# Reading nanobody changes against a Campylobacter copper-binding protein

The target, a Campylobacter copper-binding protein (DUF461 domain): MKKLFVFFIFLTYCFSGEIEISNVFAKQTMDHKNGAVFMDITNNLEADVKIIGASSSAYEAVELHTHKIMDNMMAMVKINDIDIPKDSTIKLMPKGLHFMLFGAKKEINNNKGIDLTINFNTGKSVTIKNILLFDAKKKLFLEK

The starting nanobody: EVQLVESGGGLVQAGGSLRLSCVASGIILSPFGVAWYRQPPGNERDWVATIDIGGSDYADSVKGRFTVSRDNAKNTLYLQMNSLEPEDTATYYCWDFDDQIWGQGTLVTVSS

Backbone model:
């Protein structure tokens, strides 16, 4: 039996049956100053919702981003919101929609990770705790 | 099809230079890390250098001699290798952090 099943189970924890967040993972630069967070978001509500912002106590700013082709280069571009239609799952993934983390305030504790609070246009928020960040010198655990 | 293709290896005399290239197709090279590794004959793969949007870092054995860089318009990672030593003899691989894939490698042989 692969250890992968146990790790995957612990990543699925949100909640009330309205907005579900799963498959959370994050990356950071080797200098630990910037990062990105990725996830799946399922809207089980009776209405469309939008993510309108996010924050983390560990970073000076969190922004909503996507990728666009600019001058034959893929560039990360800030956007104002992310639509999540009712009865749908959207994927925030590398080379797509994601949260960008800018300006780490302190050295990141790799054993504890960071928290991310996501704000919706409904006035509600969701907080994800203990998000571990990986850089290119620290291989992902799931590779094995 | 997603792949990384290394080139630029060959035979070179000690003290010489080579420039390796790694061209990505089907993906964009990761802003959070693209790296060079090398595998000396009969040994494990060793990390050489990594570049991300925050900068670059190097194994101690190559600092000051090797420079990693990237050209986003060409979707290509480079390794400039100067002052080559016989101990640099290896197959060199590139690796992308987002897709966690390897290239097929390019052989560098440094003769004394």
């Amino acid at each position: 039996m692969k250890k992968l099943f146990v790790f995957f189970i612990f990543l699925t924890y949100c909640f009330s049956g309205e907005i579900e967040i799963s498959n959370v993972f994050a990356k950071q630069t080797m200098d630990h100053k910037n990062g990105a967070v990725f996830m799946d978001i399922t809207n089980n509500l009776e209405a469309d919702v939008k993510i309108i912002g996010a924050s983390s106590s560990a970073y000076e700013a969190v922004e909503l981003h996507t990728h666009k082709i600019m001058d034959n280069m893929m560039a990360m571009v800030k956007i104002n919101d992310i639509d999540i239609p009712k009865d749908s799952t959207i994927k925030l993934m590398p080379k797509g929609l994601h949260f960008m983390l800018f300006g780490a305030k302190k050295e990141i504790n790799n054993n504890k990770g960071i928290d991310l609070t996501i704000n919706f246009n409904t006035g509600k928020s969701v907080t994800i705790k203990n998000i571990l960040l990986f850089d290119a010198k620290k291989k992902l655990f799931l590779e094995k | 099809e997603v792949q990384l293709v290394e080139s630029g290896g060959g035979l070179v005399q000690a003290g010489g230079s080579l420039r390796l290239s790694c061209v990505a197709s089907g993906i964009i090279l990761s802003p959070f890390g693209v790296a060079w590794y090398r595998q000396p004959p009969g040994n494990e793969r060793d990390w050489v250098a990594t570049i991300d949007i925050g900068g670059s870092d190097y194994a101690d054995s190559v600092k000051g001699r090797f420079t990693v860089s990237r050209d986003n318009a060409k979707n290509t990672l480079y390794l400039q290798m100067n002052s080559l030593e016989p101990e640099d003899t290896a197959t060199y691989y590139c690796w992308d952090f987002d897709d966690q894939i390897w290239g097929q490698g390019t052989l560098v042989t440094v003769s004394s």

The site combines hydrophobic target residues such as Met30, Met100 and Phe134 with the positive charges of Lys27, Lys95 and Lys137. All three nanobody CDR loops reach it. Numbering is sequential along each chain, not by an antibody scheme.

Nothing here is measured: structures and binding effects alike are computed. Each variant is built on the working design, the best so far, and replaces it only if predicted to bind better.

## F97T

What's the binding verdict on F97T in CDR3?

Prediction: Unfavorable, with weaker binding. Phe97 lies against target Lys27, Phe134, Asp135 and Ala136. Threonine hydrogen-bonds to Lys27 but loses Phe134 and Asp135, suggesting that polar bonds cannot replace the ring's packing.

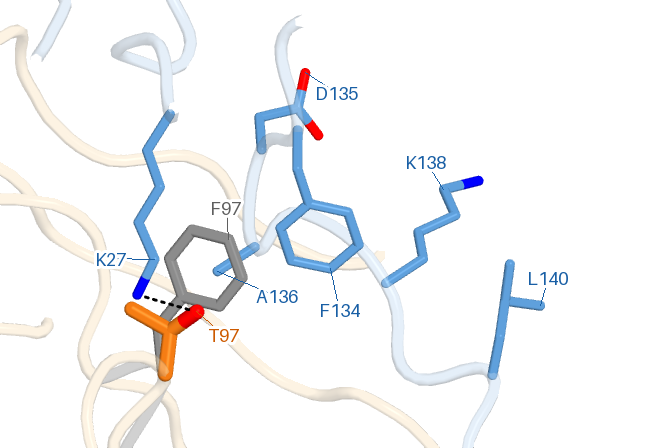
F97T near target Lys27 and Phe134, with the old side chain gray, the new one orange and target residues blue. Dashes in these pictures mark polar contacts in a single prediction; the text follows the consensus of the predictions, so the two can differ.

## S30G

Does the S30G variant, changed in CDR1, lose affinity for the target?

Prediction: No, it gains affinity, and Gly30 is carried forward. Ser30 has no lasting contact, and glycine only grazes target Lys95. Elsewhere, binder Ile28, Trp47 and Asp99 gain packing, while Phe32 stops packing on target Lys27. Glycine's flexibility may let the loop settle better.

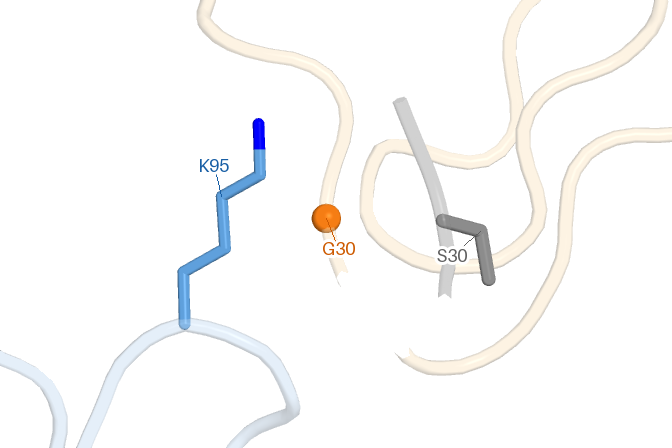
S30G beside target Lys95.

## P31K and D52G

Claim: the P31K/D52G variant binds better than the working design. Agree or disagree?

Prediction: Disagree; it binds far worse. Pro31 in CDR1 rests on target His67 and Met76. Asp52 in CDR2 forms a salt bridge with target Lys27, packs against Thr29 and Met30, and hydrogen-bonds to the Met30 backbone. Neither replacement holds a contact, and the nanobody docks differently. Either change could be responsible.

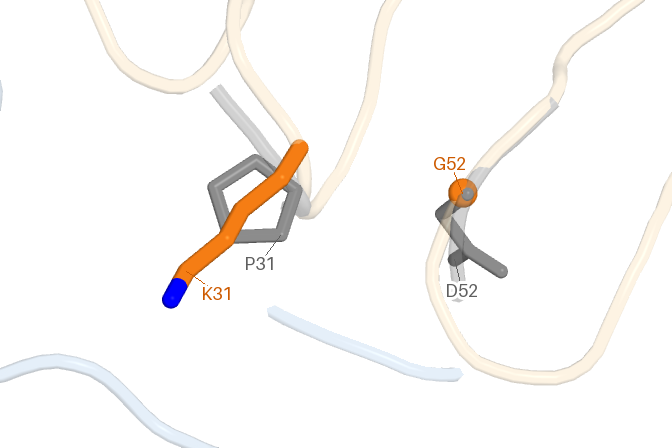
P31K and D52G, with the old binder laid onto the new pose and no target residue near enough to draw.

## G30D

How does binding fare with G30D?

Prediction: Unfavorably; it is much weaker. Aspartate gains a salt bridge to target Lys27, but binder Pro31 leaves target His67 and Met76, and Phe32 repacks. The new charge pair apparently costs the loop its fit.

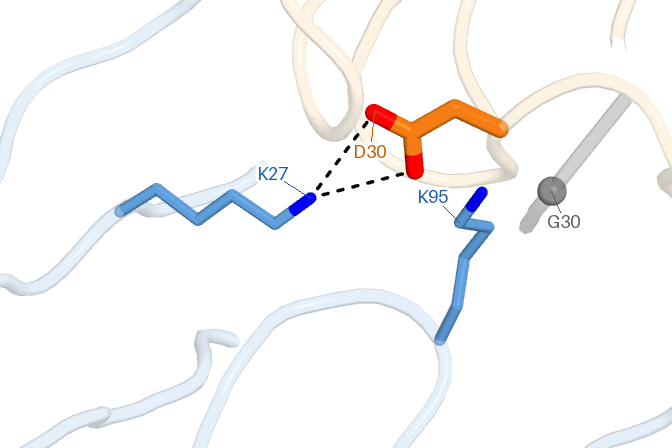
G30D with target Lys27 and Lys95.

## F32W and T50Y

Does combining F32W and T50Y cost affinity?

Prediction: No, affinity rises, and both changes join the working design. In CDR1, Trp32 keeps phenylalanine's backbone hydrogen bond to target Lys27 and its packing on Ala36, Phe38, Met76, Pro94 and Met100, trading His67 and His98 for Lys27 and Gly35. In CDR2, Thr50 touches only target Met30, whereas Tyr50 also reaches Lys27, Phe134 and Ala136. Larger rings plausibly cover these greasy surfaces better, though the credit cannot be divided.

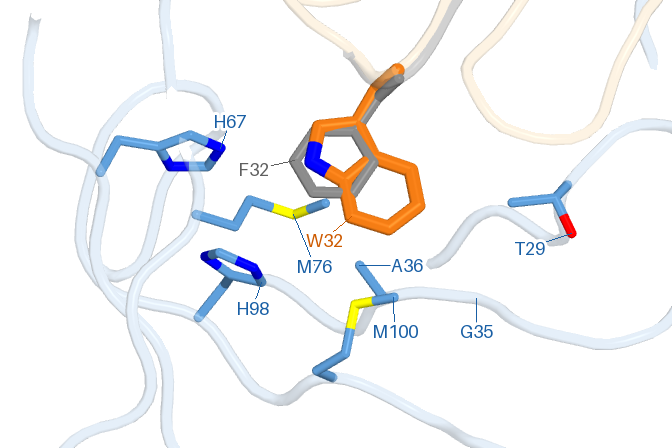
F32W among target Gly35, Ala36, Met76 and Met100.

## G54E

Claim: G54E in CDR2 improves on the working design. Agree or disagree?

Prediction: Disagree; binding is far worse. Gly54 just brushes target Thr29 and Asp31. Glutamate presses against both, bringing negative charges together, and binder Ile53 loses Thr29. Repulsion and crowding are likely causes.

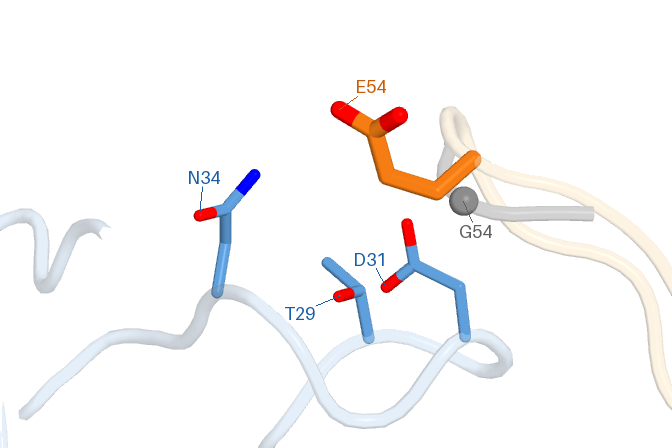
G54E beside target Thr29 and Asp31.

## D98V and Q100Y

What's the verdict on D98V with Q100Y, both in CDR3?

Prediction: Unfavorable, by a wide margin. Valine loosens Asp98's packing on target Pro94 and Lys95. Gln100 only skims target Lys144, while tyrosine packs against Lys27, Pro94 and Lys144. However, binder Ile28 and Trp32 lose their backbone hydrogen bonds to the target, so one or both changes may unsettle CDR1.

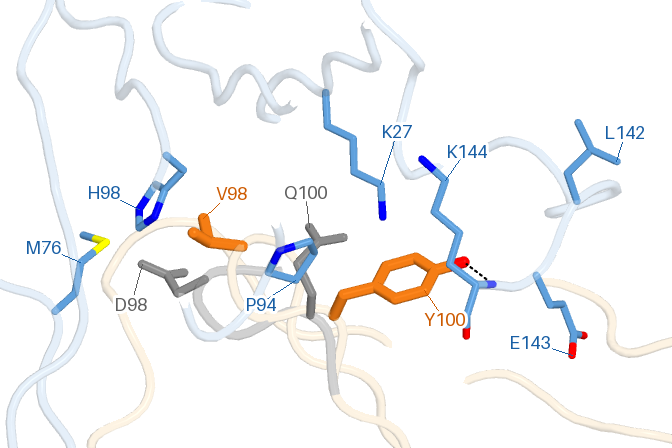
D98V and Q100Y near target Lys27, Pro94 and Lys144, with the old binder laid onto the new pose.

## I27V and Y50N

Does the I27V/Y50N variant lose affinity?

Prediction: Yes, affinity is lost. In CDR1, isoleucine and valine alike only graze target Lys95. Asn50 keeps target Met30 but gives up tyrosine's reach to Lys27, Phe134 and Ala136. That makes Y50N the likelier cause, although it is not tested alone.

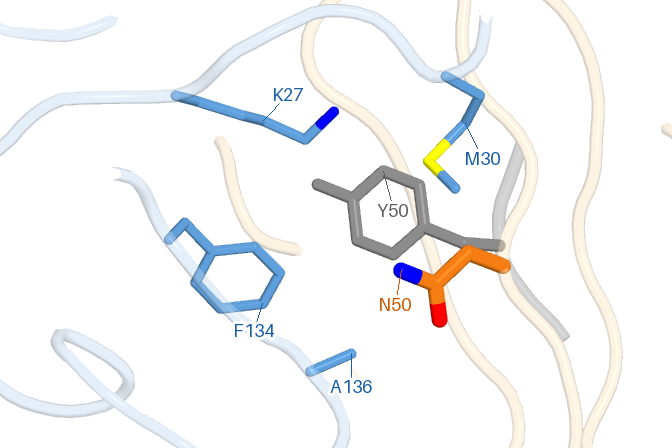
Y50N with target Lys27, Met30, Phe134 and Ala136.

## D52L

Claim: D52L makes a better binder than the working design. Agree or disagree?

Prediction: Disagree; it binds far worse. Leucine resembles aspartate in shape but cannot supply its salt bridge to target Lys27 or its side-chain hydrogen bond to the Met30 backbone. No reliable binding arrangement emerges, suggesting that these polar links anchor the nanobody.

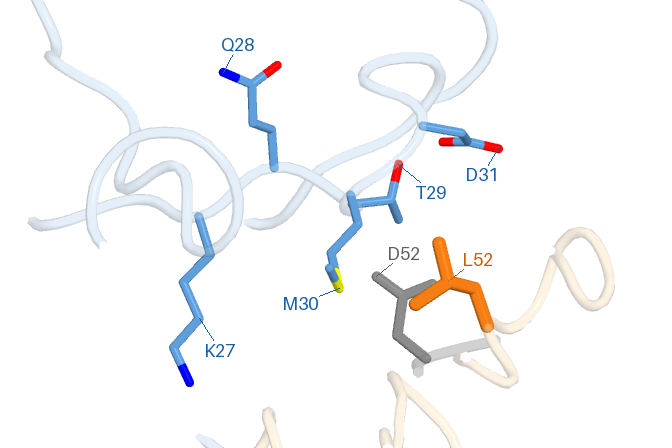
D52L near target Lys27, Thr29 and Met30.

## G30E

What does G30E do to binding?

Prediction: It weakens it greatly. Glutamate packs against target Lys95, which glycine hardly reaches, but the nanobody shifts. Binder Trp32 loses target Phe38 and its backbone bond to Lys27. With serine, aspartate and glutamate all trailing glycine, this position seems best without a side chain.

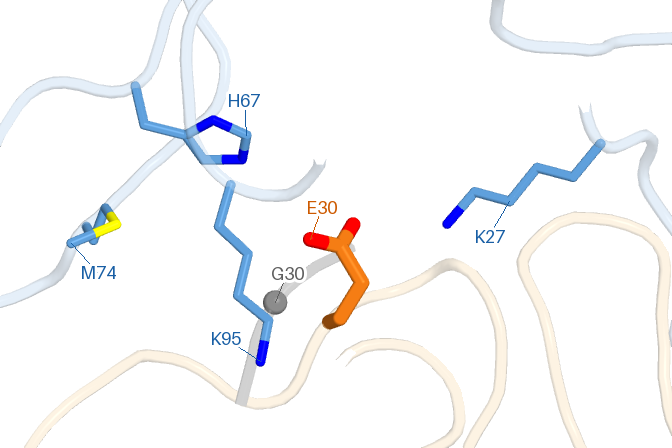
G30E near target Lys27, Met74 and Lys95.

## D52R and I53S

Is affinity lost with D52R and I53S in CDR2?

Prediction: Yes, a great deal. Arginine puts a positive charge where Asp52 pairs with target Lys27, and serine removes the bulk that Ile53 rests on target Thr29. Charge reversal is a plausible cause, but the changes come together and the modelled pose is too uncertain to read.

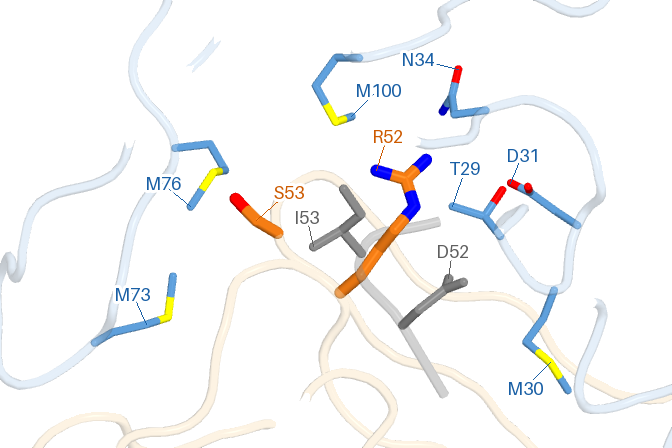
D52R and I53S near target Thr29, Met30 and Asp31.

## W32F and I53L

Claim: W32F with I53L beats the working design. Agree or disagree?

Prediction: Disagree; it binds much worse. Phe32 returns to its starting contacts, without tryptophan's hold on target Phe38, Met76, Pro94 and the backbone bond to Lys27. Residue 53 moves from target Thr29 to Asn34. Conservative swaps can evidently rearrange an interface, though neither is isolated here.

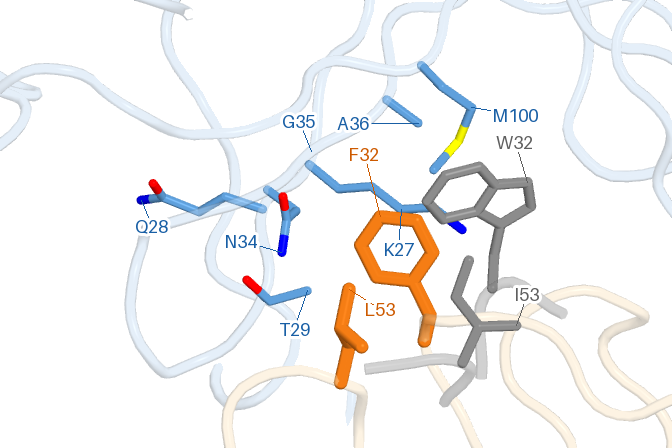
W32F and I53L near target Lys27, Thr29, Asn34 and Met100.

## W95V

What's the binding verdict on W95V in CDR3?

Prediction: Unfavorable, with much weaker binding. Trp95 lies against target Phe134 and Leu142, while valine keeps no lasting contact. Salt bridges appear elsewhere, yet binder Arg45, Trp47 and Tyr50 lose contacts. This hydrophobic patch seems to need a long, broad side chain.

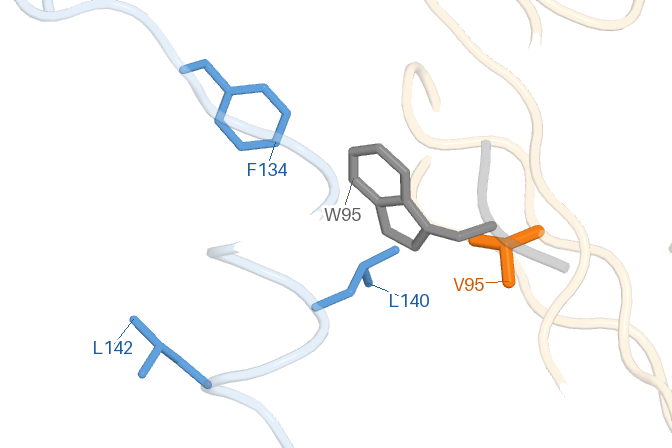
W95V facing target Phe134 and Leu142.

## D98Y

Does the D98Y variant lose affinity?

Prediction: Yes, heavily. Tyrosine retains aspartate's packing on target Pro94 and Lys95 and adds hydrogen bonds to His67 and the Pro94 backbone. But the pose shifts, and binder Ile28 loses target Ile69, Met74 and Lys95. The ring may displace CDR1, and losing a negative charge near a lysine may also hurt.

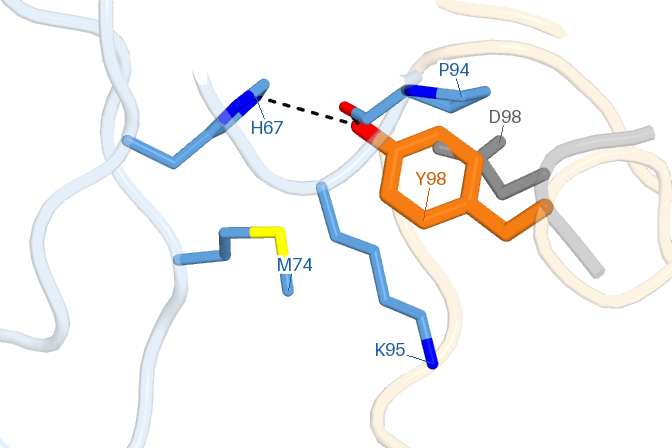
D98Y with target His67, Pro94 and Lys95.

## F97M

Claim: F97M binds better than the working design. Agree or disagree?

Prediction: Disagree; it is far worse. Phe97 now packs among target Phe25, Lys27, Phe38, Pro94 and Phe134. Methionine misses Phe38 and Pro94, and binder Trp95 loses target Leu142. Taken with F97T, this suggests that the pocket favors a flat aromatic ring.

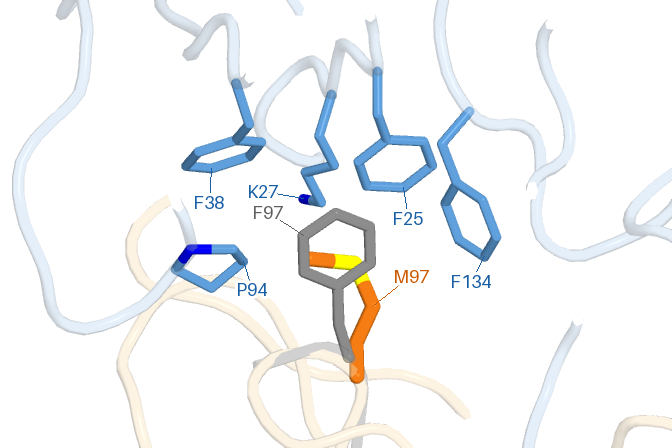
F97M among target Phe25, Lys27, Phe38, Pro94 and Phe134.

## L29D

Where does L29D in CDR1 leave binding?

Prediction: Much weaker. Leu29 only brushes target Met74 and Lys95. Asp29 gains a backbone hydrogen bond to target His67, but the pose shifts and binder Ile27 takes over Met74 and Lys95 from Ile28. Leucine may support the loop's shape despite its light contact.

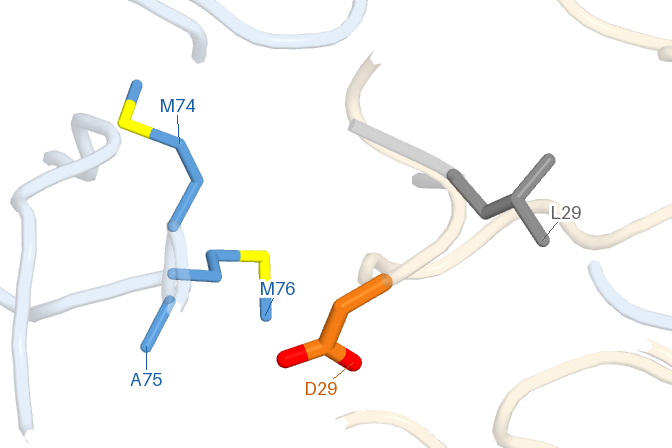
L29D near target Met74, Ala75 and Met76, with the old binder laid onto the new pose.

## Q100K

Does the Q100K variant give up affinity?

Prediction: No, it gains affinity, and Lys100 is kept. Where glutamine skims target Lys144, lysine packs along Glu143 and Lys144. Binder Trp95 adds a hydrogen bond to the target's Leu142 backbone, though Ile28 loses Met74. Lysine's length, and perhaps its charge near Glu143, may help, but no salt bridge is seen.

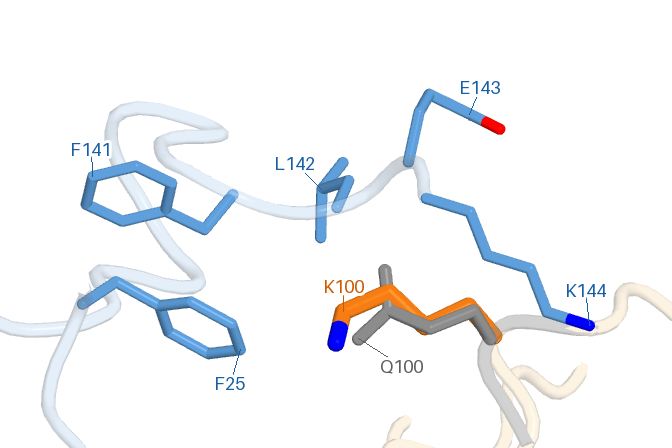
Q100K beside target Leu142, Glu143 and Lys144.

## Y50R

Claim: Y50R is a better binder than the working design. Agree or disagree?

Prediction: Disagree; it binds far worse. Arginine keeps target Met30 and Ala136 but loses tyrosine's contacts with Lys27 and Phe134. Binder Trp47, Trp95 and Lys100 also lose contacts. A ring probably fits here better than a positive charge near target lysines.

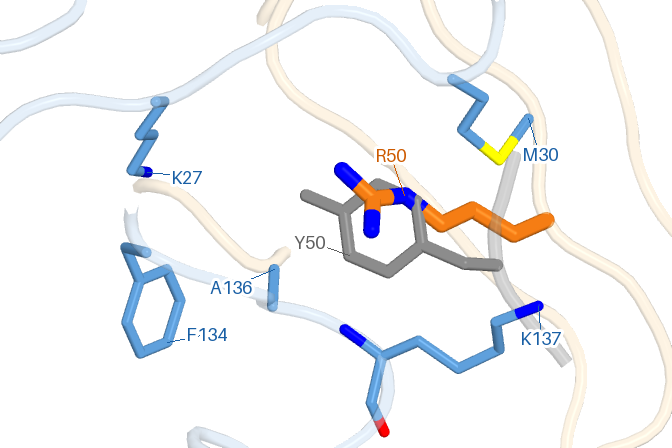
Y50R among target Lys27, Met30, Phe134 and Lys137.

## What this target wants

The best design carries S30G, F32W, T50Y and Q100K. It is predicted to bind far better than the start, with a confidently modelled interface.

Its sequence: EVQLVESGGGLVQAGGSLRLSCVASGIILGPWGVAWYRQPPGNERDWVAYIDIGGSDYADSVKGRFTVSRDNAKNTLYLQMNSLEPEDTATYYCWDFDDKIWGQGTLVTVSS

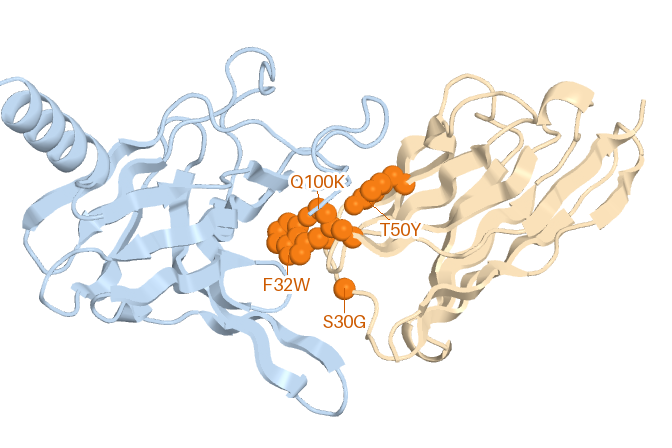
The final complex, with the target pale blue, the binder pale orange and side chains that differ from the start as orange spheres.

The predictions favor large aromatics on the target's hydrophobic surfaces: binder Tyr50 across Met30 and Phe134, Trp95 on Phe134 and Leu142, and Phe97 among Phe25, Phe38 and Phe134. Binder Trp32 covers target Phe38, Met76 and Met100, although its benefit is never isolated.

They also favor well-placed charge, above all binder Asp52 pairing with target Lys27 and bonding to the Met30 backbone. Binder Asp46 and Asp99 pair with target Lys139 and Lys95, respectively, but go untested. Binder Lys100 suits the edge at target Glu143 and Lys144, while Leu29, Gly30, Gly54 and Asp98 appear to preserve the loops' fit.

The predictions argue against shrinking the aromatics, replacing Asp52, putting arginine at binder position 50, or adding acids at 29, 30 or 54. A new salt bridge or hydrogen bond tends not to pay when the surrounding packing is lost.